The target is a nucleotidyltransferase domain-containing protein from Geoalkalibacter.

Target sequence: MKPILERSRPSVSVVDFSREQLMARLRALLGGEILVSAWLIGSCARGDAKPWSDIDLILVRETDLPFVERPRLFPCLDEMGVPVDLLVYTPEEFSALENHPTSFWRQAQKERLRLI

Starting binder sequence: QRELYLSREDYRDLFESFREHLVRELGISEDDIAPRIFFRDLGGRDLRFYYFNLATGRNKTVDVRVRGPFPLQ

In silico complex, binder last:
């Protein structure tokens, strides 16, 4: 018998925080993690987030995990209370994108705010 | 509540239900959902799923609540 799934709403919204408060909380949660750098991107970084917006992050660290598994490295972010979408790159991958950006990466470069 | 990396066969019905949730409730095209999907047990019948959207190239997090028979322990 297949389970029935329904949307679970977060108890808080990104719009309950100023951008500065949001960044401070993210820095506090990430402060104990192994990271080369961390960046806020997307609607929260632009300042046009909606009540239902996710938090979008770029994180840079060494890892042997496949790209789609890397969010597992950061369970600390569960404490945000809002879904956090993670793009985790190795330093080599990050450097390659800095040198040869895709369309997505160019947009990220324009809007990103440094957390770590 | 510990994060669990479950075999596909152990939770096949749960993963099928999640794919259906993405398509029907969130409007995601079936073709845009990468095959490797993971979840974490948040307790209280809530699960956090992680999937990769092939159209956007992004890892996505989706929180769901399970109704009816609970597939974990």
């Amino acid at each position: 018998m297949k389970p029935i799934l329904e949307r679970s709403r977060p108890s808080v919204s990104v719009v309950d925080f100023s951008r500065e408060q949001l960044m401070a909380r993210l820095r506090a949660l990430l402060g104990g993690e192994i990271l080369v750098s961390a960046w806020l991107i997307g609607s929260c970084a632009r300042g046009d987030a909606k009540p239902w917006s996710d938090i979008d992050l770029i994180l840079v660290r060494e890892t042997d995990l496949p790209f789609v598994e890397r969010p597992r490295l950061f369970p600390c972010l569960d404490e945000m209370g809002v879904p956090v979408d993670l793009l985790v790159y190795t330093p080599e991958e990050f450097s390659a994108l800095e040198n040869h950006p895709t369309s997505f990466w160019r947009q990220a470069q324009k809007e990103r705010l440094r957390l770590i | 509540q510990r994060e669990l990396y479950l075999s596909r066969e152990d939770y096949r019905d749960l993963f099928e239900s999640f794919r259906e949730h993405l398509v029907r409730e969130l409007g995601i095209s079936e073709d845009d959902i990468a095959p490797r999907i993971f979840f974490r047990d948040l307790g209280g019948r809530d699960l956090r799923f992680y999937y990769f959207n092939l159209a956007t190239g992004r890892n996505k997090t989706v929180d769901v609540r399970v109704r009816g028979p609970f597939p974990l322990q």

All structures and binding effects described here were predicted by computer, and none is an experimental finding.

## Variant 1: Ser17Ala

Ser17, in the binder's first helix, had no contacts to assign, because the starting design could not be placed reliably on the target. With alanine there, predicted affinity was about the same and the placement stayed uncertain. The starting design remained the parent sequence, the best so far and the basis for the next mutation.

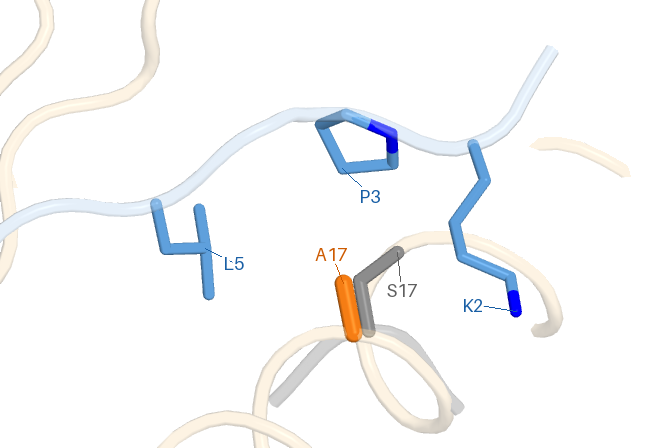
Ser17Ala near target Lys2, Pro3 and Leu5, with the old side chain gray, the new one orange and target residues blue. In every panel, a dashed line is a polar contact in that particular model; the description keeps to bonds found in a majority of the models.

## Variant 2: Arg36Tyr

Arg36 lay in a binder loop, also without known contacts. The tyrosine variant was predicted to bind far better and became the parent sequence. The binder now had a defined position, with Tyr36 resting against target Val68 and Glu69 and hydrogen bonding to target Arg72. Tyrosine probably suited this helical patch by offering both a broad ring and a polar tip.

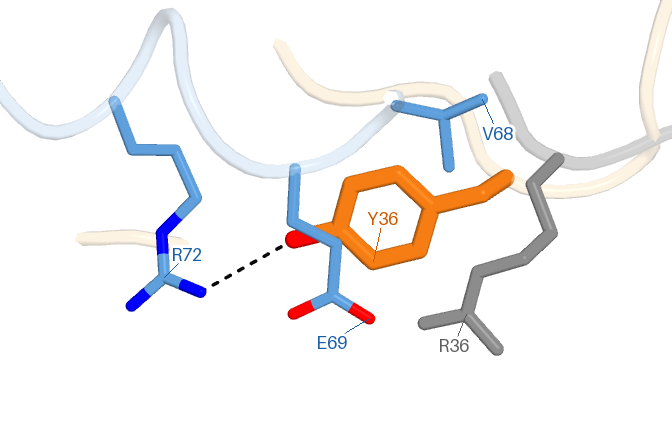
Arg36Tyr with target Val68, Glu69 and Arg72.

## Variant 3: Glu20Tyr

On the binder's helix, Glu20 formed a salt bridge with target Lys2. Predicted affinity fell when tyrosine replaced it, and the mutation was dropped. Tyr20 found no lasting partner, which suggested that this position needed charge more than bulk.

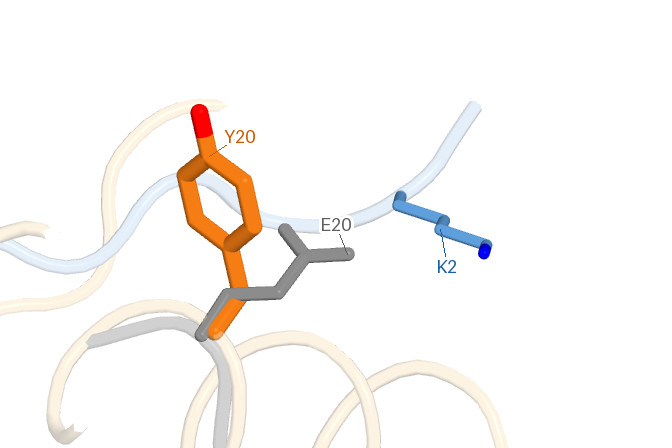
Glu20Tyr with target Lys2.

## Variant 4: Arg40Lys + Arg65Glu

Arg40, in the binder's first strand, lay against target Pro75 and formed a salt bridge with target Asp78. Arg65, in the third strand, paired its backbone with that of target Glu6. Together, the mutations were predicted to impair binding severely and were discarded. No reliable binding position remained. Lysine may have reached Asp78 less well, or the new glutamate may have repelled Glu6.

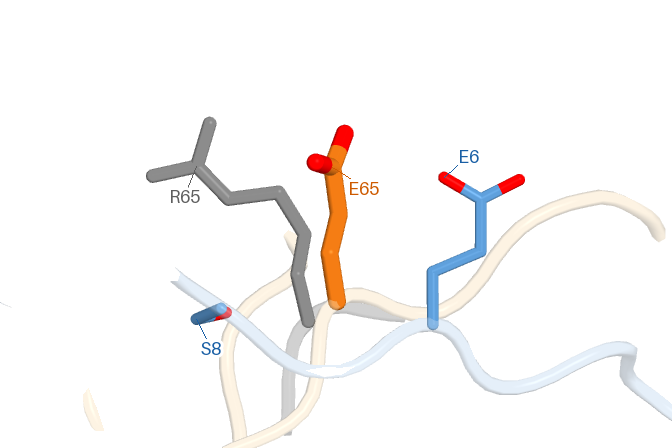
Arg65Glu with target Glu6 and Ser8.

## Variant 5: Tyr36Ile + Val64Leu

Tyr36 touched target Val68, Glu69 and Arg72, while Val64, in the third strand, touched target Leu5. This variant was predicted to bind more weakly and was not kept. Ile36 still met Val68 and Glu69, and Leu64 reached both Leu5 and Glu6 of the target. The missing hydrogen bond to Arg72 was a plausible cause, though the leucine could have contributed.

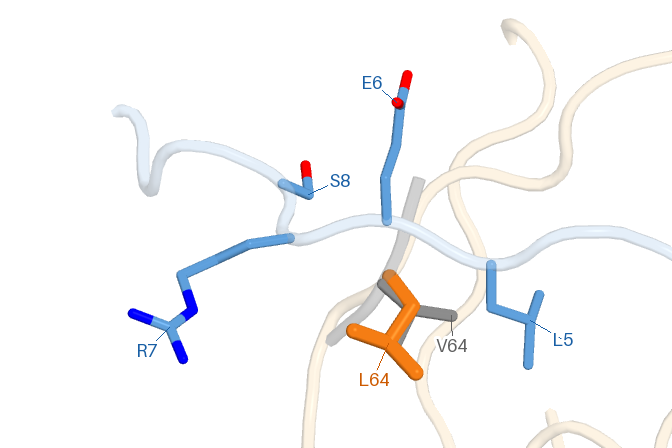
Val64Leu with target Leu5, Glu6, Arg7 and Ser8.

## Variant 6: Tyr5Trp + Arg67Lys

Both positions sat in binder loops. Tyr5 had no persistent contact, whereas Arg67 paired its backbone with target Ile4, leaned on Ile4 and Glu6, and formed a salt bridge with the latter. Predicted affinity hardly moved, so the parent sequence stood. Trp5 only grazed target Arg72, and Lys67 reproduced the arginine's contacts, as another long, positive side chain might.

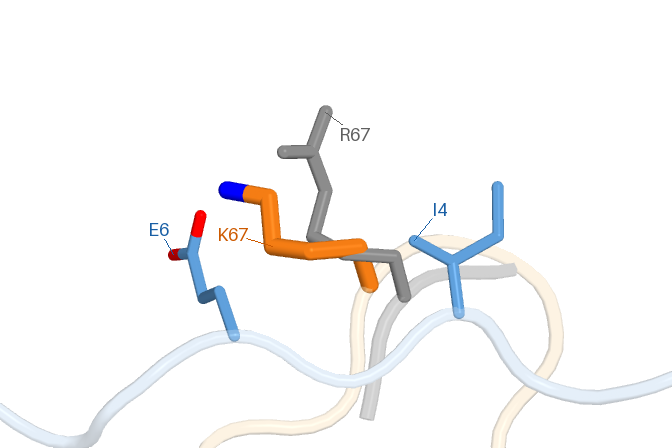
Arg67Lys with target Ile4 and Glu6.

## Variant 7: Glu16Val + Lys60Asp

Glu16, on the binder's helix, touched target Lys2. Lys60, in the third strand, made salt bridges with target Asp54 and Asp85. The pair was predicted to bind far worse and was rejected. The model could no longer place the binder with confidence. Putting an aspartate beside two others likely turned attraction into repulsion, although Val16 was never tested separately.

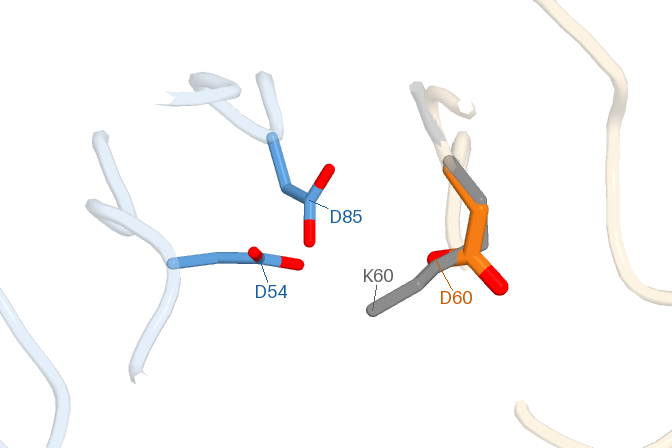
Lys60Asp, overlaid on the parent's pose, with target Asp54 and Asp85.

## Variant 8: Ser17Ala

In the current parent sequence, Ser17 nestled against target Pro3 and Leu5 and hydrogen bonded to the Pro3 backbone. Alanine left predicted affinity essentially unchanged and was not adopted. It kept both packing contacts without the hydrogen bond, so a small side chain apparently sufficed here.

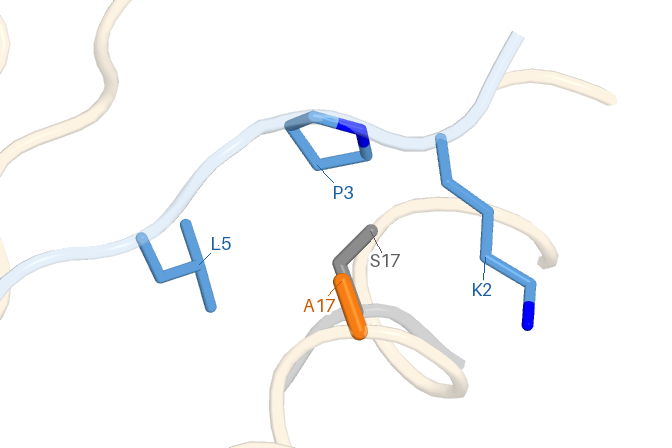
Ser17Ala with target Lys2, Pro3 and Leu5.

## Variant 9: Thr61Asp + Val66Asn

Both residues belonged to the binder's third strand. Thr61 touched target Pro83 and hydrogen bonded to target Val84 and Asp85, while Val66 rested on target Leu5. Predicted affinity fell sharply, and neither mutation was retained. The complex lost its defined arrangement, perhaps because Asp61 brought negative charge near Asp85, or because polar Asn66 was a poor partner for leucine.

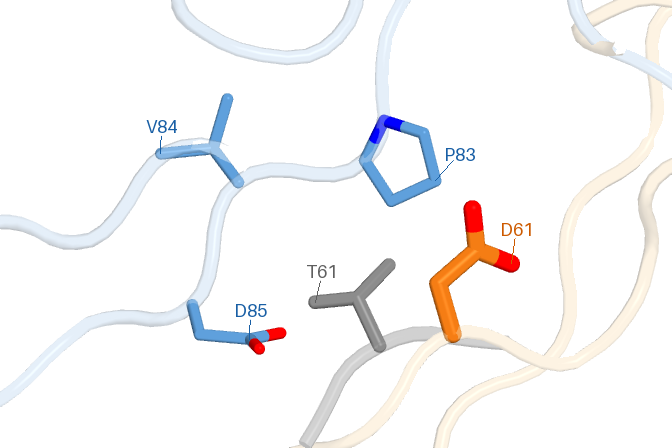
Thr61Asp, overlaid on the parent's pose, with target Pro83, Val84 and Asp85.

## Variant 10: Phe38Met + Arg40Asn

In the binder's first strand, Phe38 covered target Pro71 and Arg72, and Arg40 met target Pro75 and Asp78. The variant was predicted to bind much more weakly and was set aside. It had no dependable position on the target. Methionine lacked the flat ring, and asparagine could form no salt bridge with Asp78, so either might have loosened the hold on this helix.

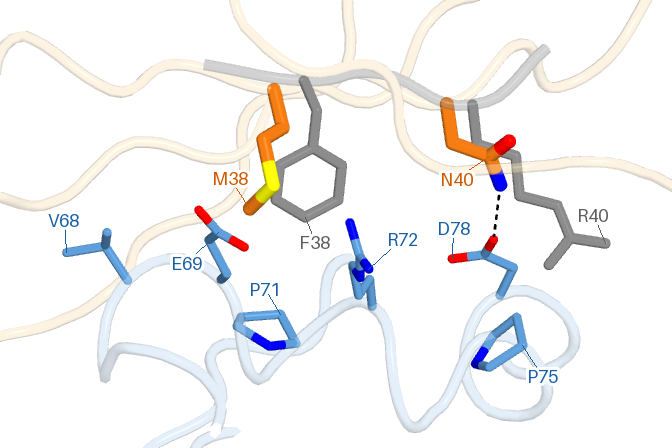
Phe38Met + Arg40Asn with target Pro71, Arg72, Pro75 and Asp78.

## Variant 11: Gln1Arg + Arg58Lys

Gln1, at the binder's tip, had no regular partner. Arg58, in the third strand, formed a salt bridge with target Asp56 and lay against target Leu87 and Phe104. These mutations were predicted to impair binding, leaving the parent sequence in place. Arg1 merely brushed target Pro75, and Lys58 kept only the Phe104 contact. Arginine's longer reach at position 58 may have mattered.

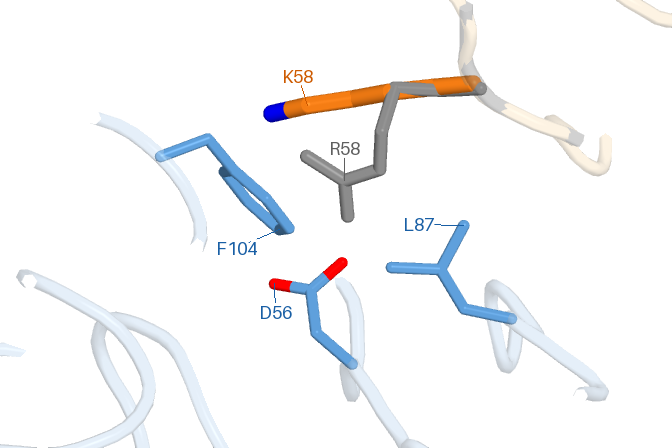
Arg58Lys with target Asp56, Leu87 and Phe104.

## Variant 12: Thr61Ala + Pro69Asp

Thr61 contacted target Pro83, Val84 and Asp85, and Pro69, in the binder's last loop, touched target Met1. Predicted affinity rose, and both mutations entered the parent sequence. Ala61 gave up the hydrogen bond to Val84 but kept the Pro83 contact and its own backbone's bond to Asp85. Asp69 scarcely reached Met1, while binder Phe70 settled onto target Pro3. The contacts did not clearly explain the gain or show which mutation supplied it.

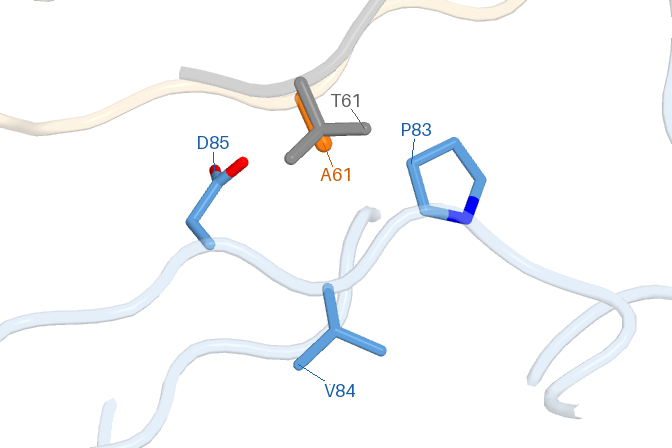
Thr61Ala with target Pro83, Val84 and Asp85.

## Variant 13: Arg67Ile

By now, binder Arg67 touched only target Ile4, through packing and backbone pairing. The isoleucine variant was predicted to bind about equally well and was not carried forward. Ile67 preserved both interactions and also touched target Glu6. Since lysine had been tolerated too, the backbone probably did most of the work here.

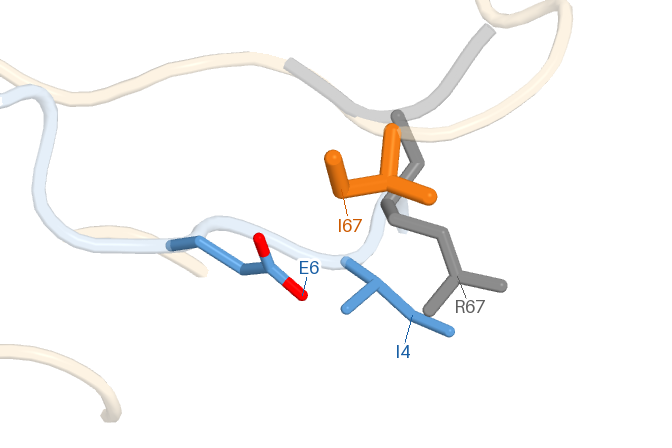
Arg67Ile with target Ile4 and Glu6.

## Variant 14: Phe38Trp + Asn59Leu

Phe38 lay over target Pro71 and Arg72. Asn59, in the third strand, also touched Pro71 and hydrogen bonded to the backbone of target Leu86. A steep fall in predicted affinity ruled this pair out. No well-defined complex emerged. Tryptophan may have been too large, and leucine's side chain could not replace the asparagine's hydrogen bond, but the two effects could not be separated.

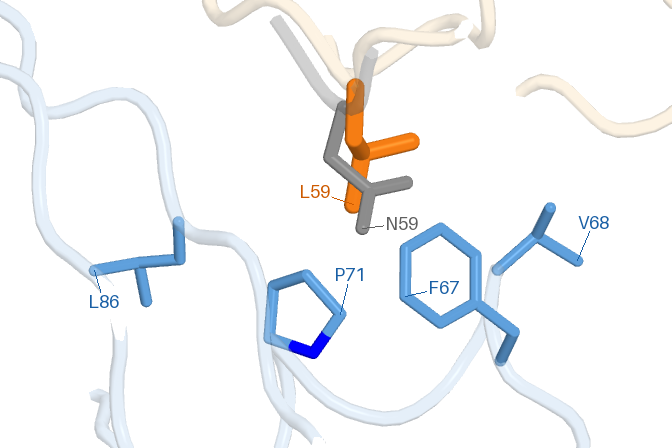
Asn59Leu with target Phe67, Val68, Pro71 and Leu86.

## Variant 15: Val64Arg

Binder Val64 made a hydrophobic contact with target Leu5. Arginine was predicted to bind worse, so valine stayed. Arg64 left Leu5 and sat close to target Arg7, and the backbone pairing between binder Asp63 and target Ser8 disappeared. Repulsion between the arginines may have pried the strands apart locally.

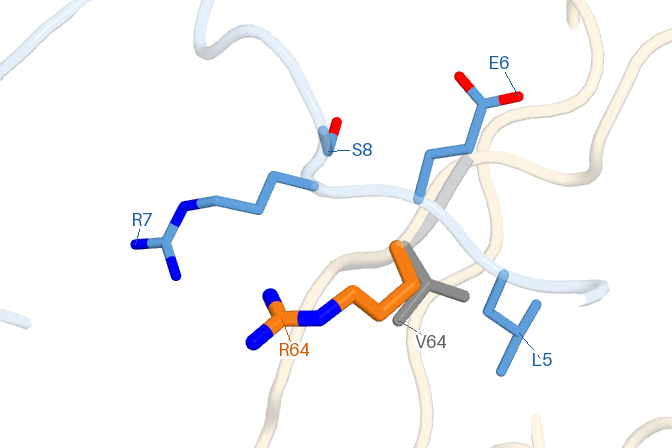
Val64Arg with target Leu5, Glu6, Arg7 and Ser8.

## Variant 16: Tyr36Arg

Tyr36 lay against target Val68, Glu69 and Arg72, hydrogen bonding to the last. Restoring the original arginine was predicted to impair binding, and tyrosine was retained. Arg36 still touched Val68 and gained a salt bridge with Glu69, but lost Arg72. Isoleucine had also lost Arg72, supporting the inference that this contact was part of tyrosine's advantage.

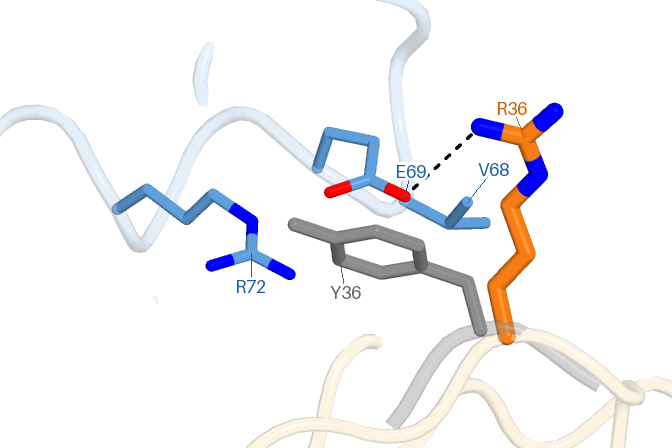
Tyr36Arg with target Val68, Glu69 and Arg72.

## Variant 17: His21Phe

From the binder's helix, His21 only skimmed target Leu5, Glu6 and Arg7. With phenylalanine, the design was predicted to bind more tightly and became the parent sequence. Phe21 pressed against all three residues. Binder Leu14 also regained an earlier contact with Leu5, and binder Arg24 hydrogen bonded to the Leu5 backbone. The larger, less polar ring likely seated the helix more snugly on this strand.

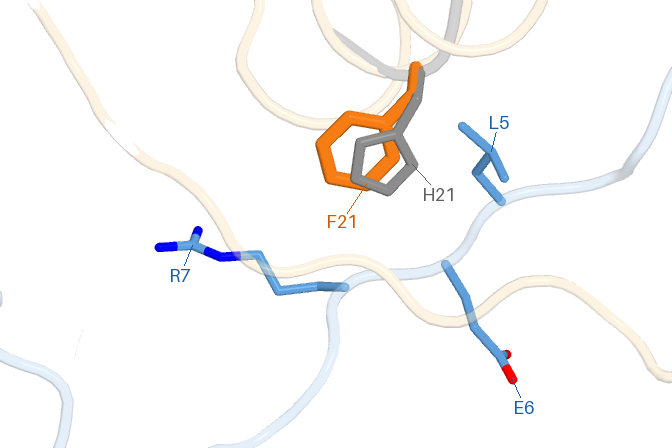
His21Phe with target Leu5, Glu6 and Arg7.

## Variant 18: Leu14Lys

Leu14, on the same face of the helix, rested on target Pro3 and Leu5. Lysine was predicted to bind far more weakly and was discarded. Lys14 made no stable contact, and neighboring binder Asp13 lost its hold on target Met1. A charged side chain was probably a poor match for this hydrophobic patch.

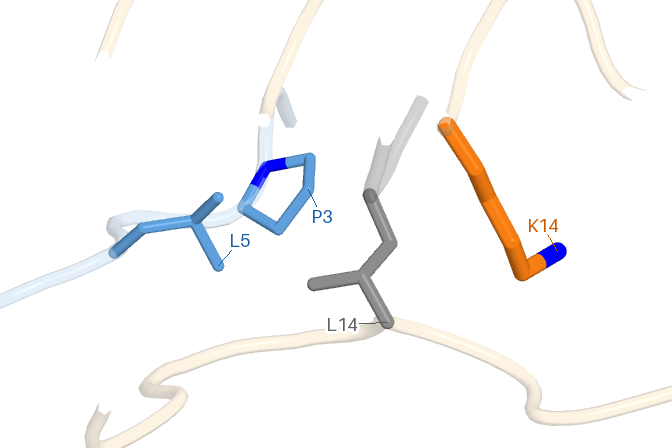
Leu14Lys with target Pro3 and Leu5.

## Variant 19: Tyr50Lys

Tyr50, in the binder's second strand, touched target Pro71 and hydrogen bonded to target Asp78. Predicted affinity fell steeply with lysine, so the parent sequence was kept. The binder's position became uncertain. Although lysine could in principle pair with Asp78, it presumably could not replace the ring against Pro71.

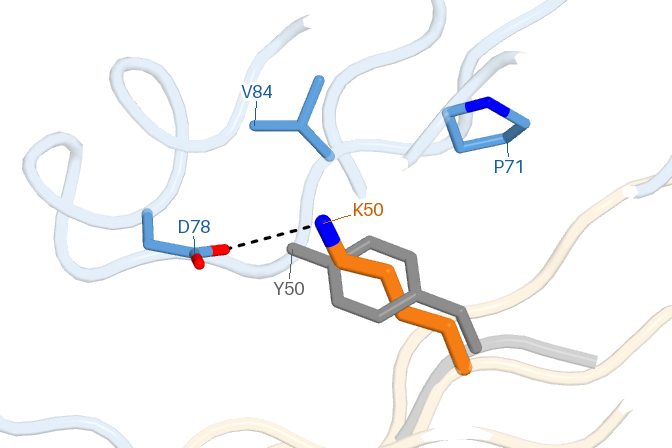
Tyr50Lys with target Pro71, Asp78 and Val84.

## What this target wants

The best design was variant 17, carrying His21Phe + Arg36Tyr + Thr61Ala + Pro69Asp. It had a confidently modelled interface and was predicted to bind far better than the start.

Final binder sequence: QRELYLSREDYRDLFESFREFLVRELGISEDDIAPYIFFRDLGGRDLRFYYFNLATGRNKAVDVRVRGDFPLQ

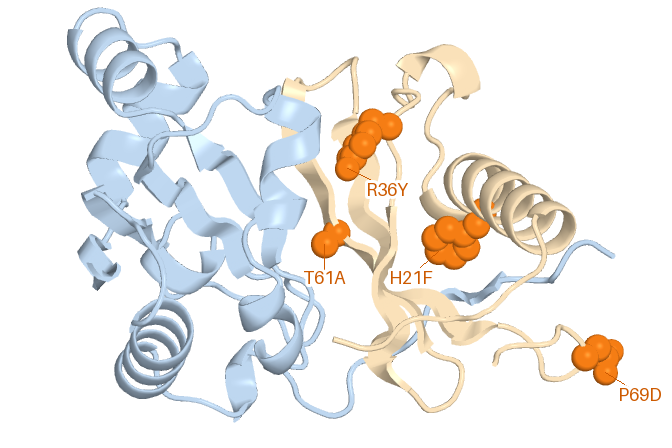
The final complex, with the target pale blue, the binder pale orange and side chains that differ from the start as orange spheres.

Along the target's N-terminal stretch, the predictions favored backbone pairing through binder positions 63, 65 and 67, with hydrophobic Leu14, Phe21, Val64 and Val66 gathered around target Leu5. A small residue sufficed at binder position 17, and position 67 tolerated varied side chains.

Over the target's helical patch, they favored the binder's aromatic residues: Tyr36 reaching Arg72, and Phe38 and Tyr50 covering Pro71. Elsewhere, they favored complementary charges, with binder Glu20 facing target Lys2, and binder Arg40, Arg58 and Lys60 facing target Asp78, Asp56 and Asp85, respectively. Binder Asn59 supplied hydrogen bonds to the target's backbone. The evidence for positions 38, 40, 58, 59, 60 and 66 came from paired mutations and was less certain.

The predictions argued against charged residues in the cluster around target Leu5, like charges near target Arg7 or Asp85, and trading the tyrosines at binder positions 36 and 50 for flexible, positive side chains.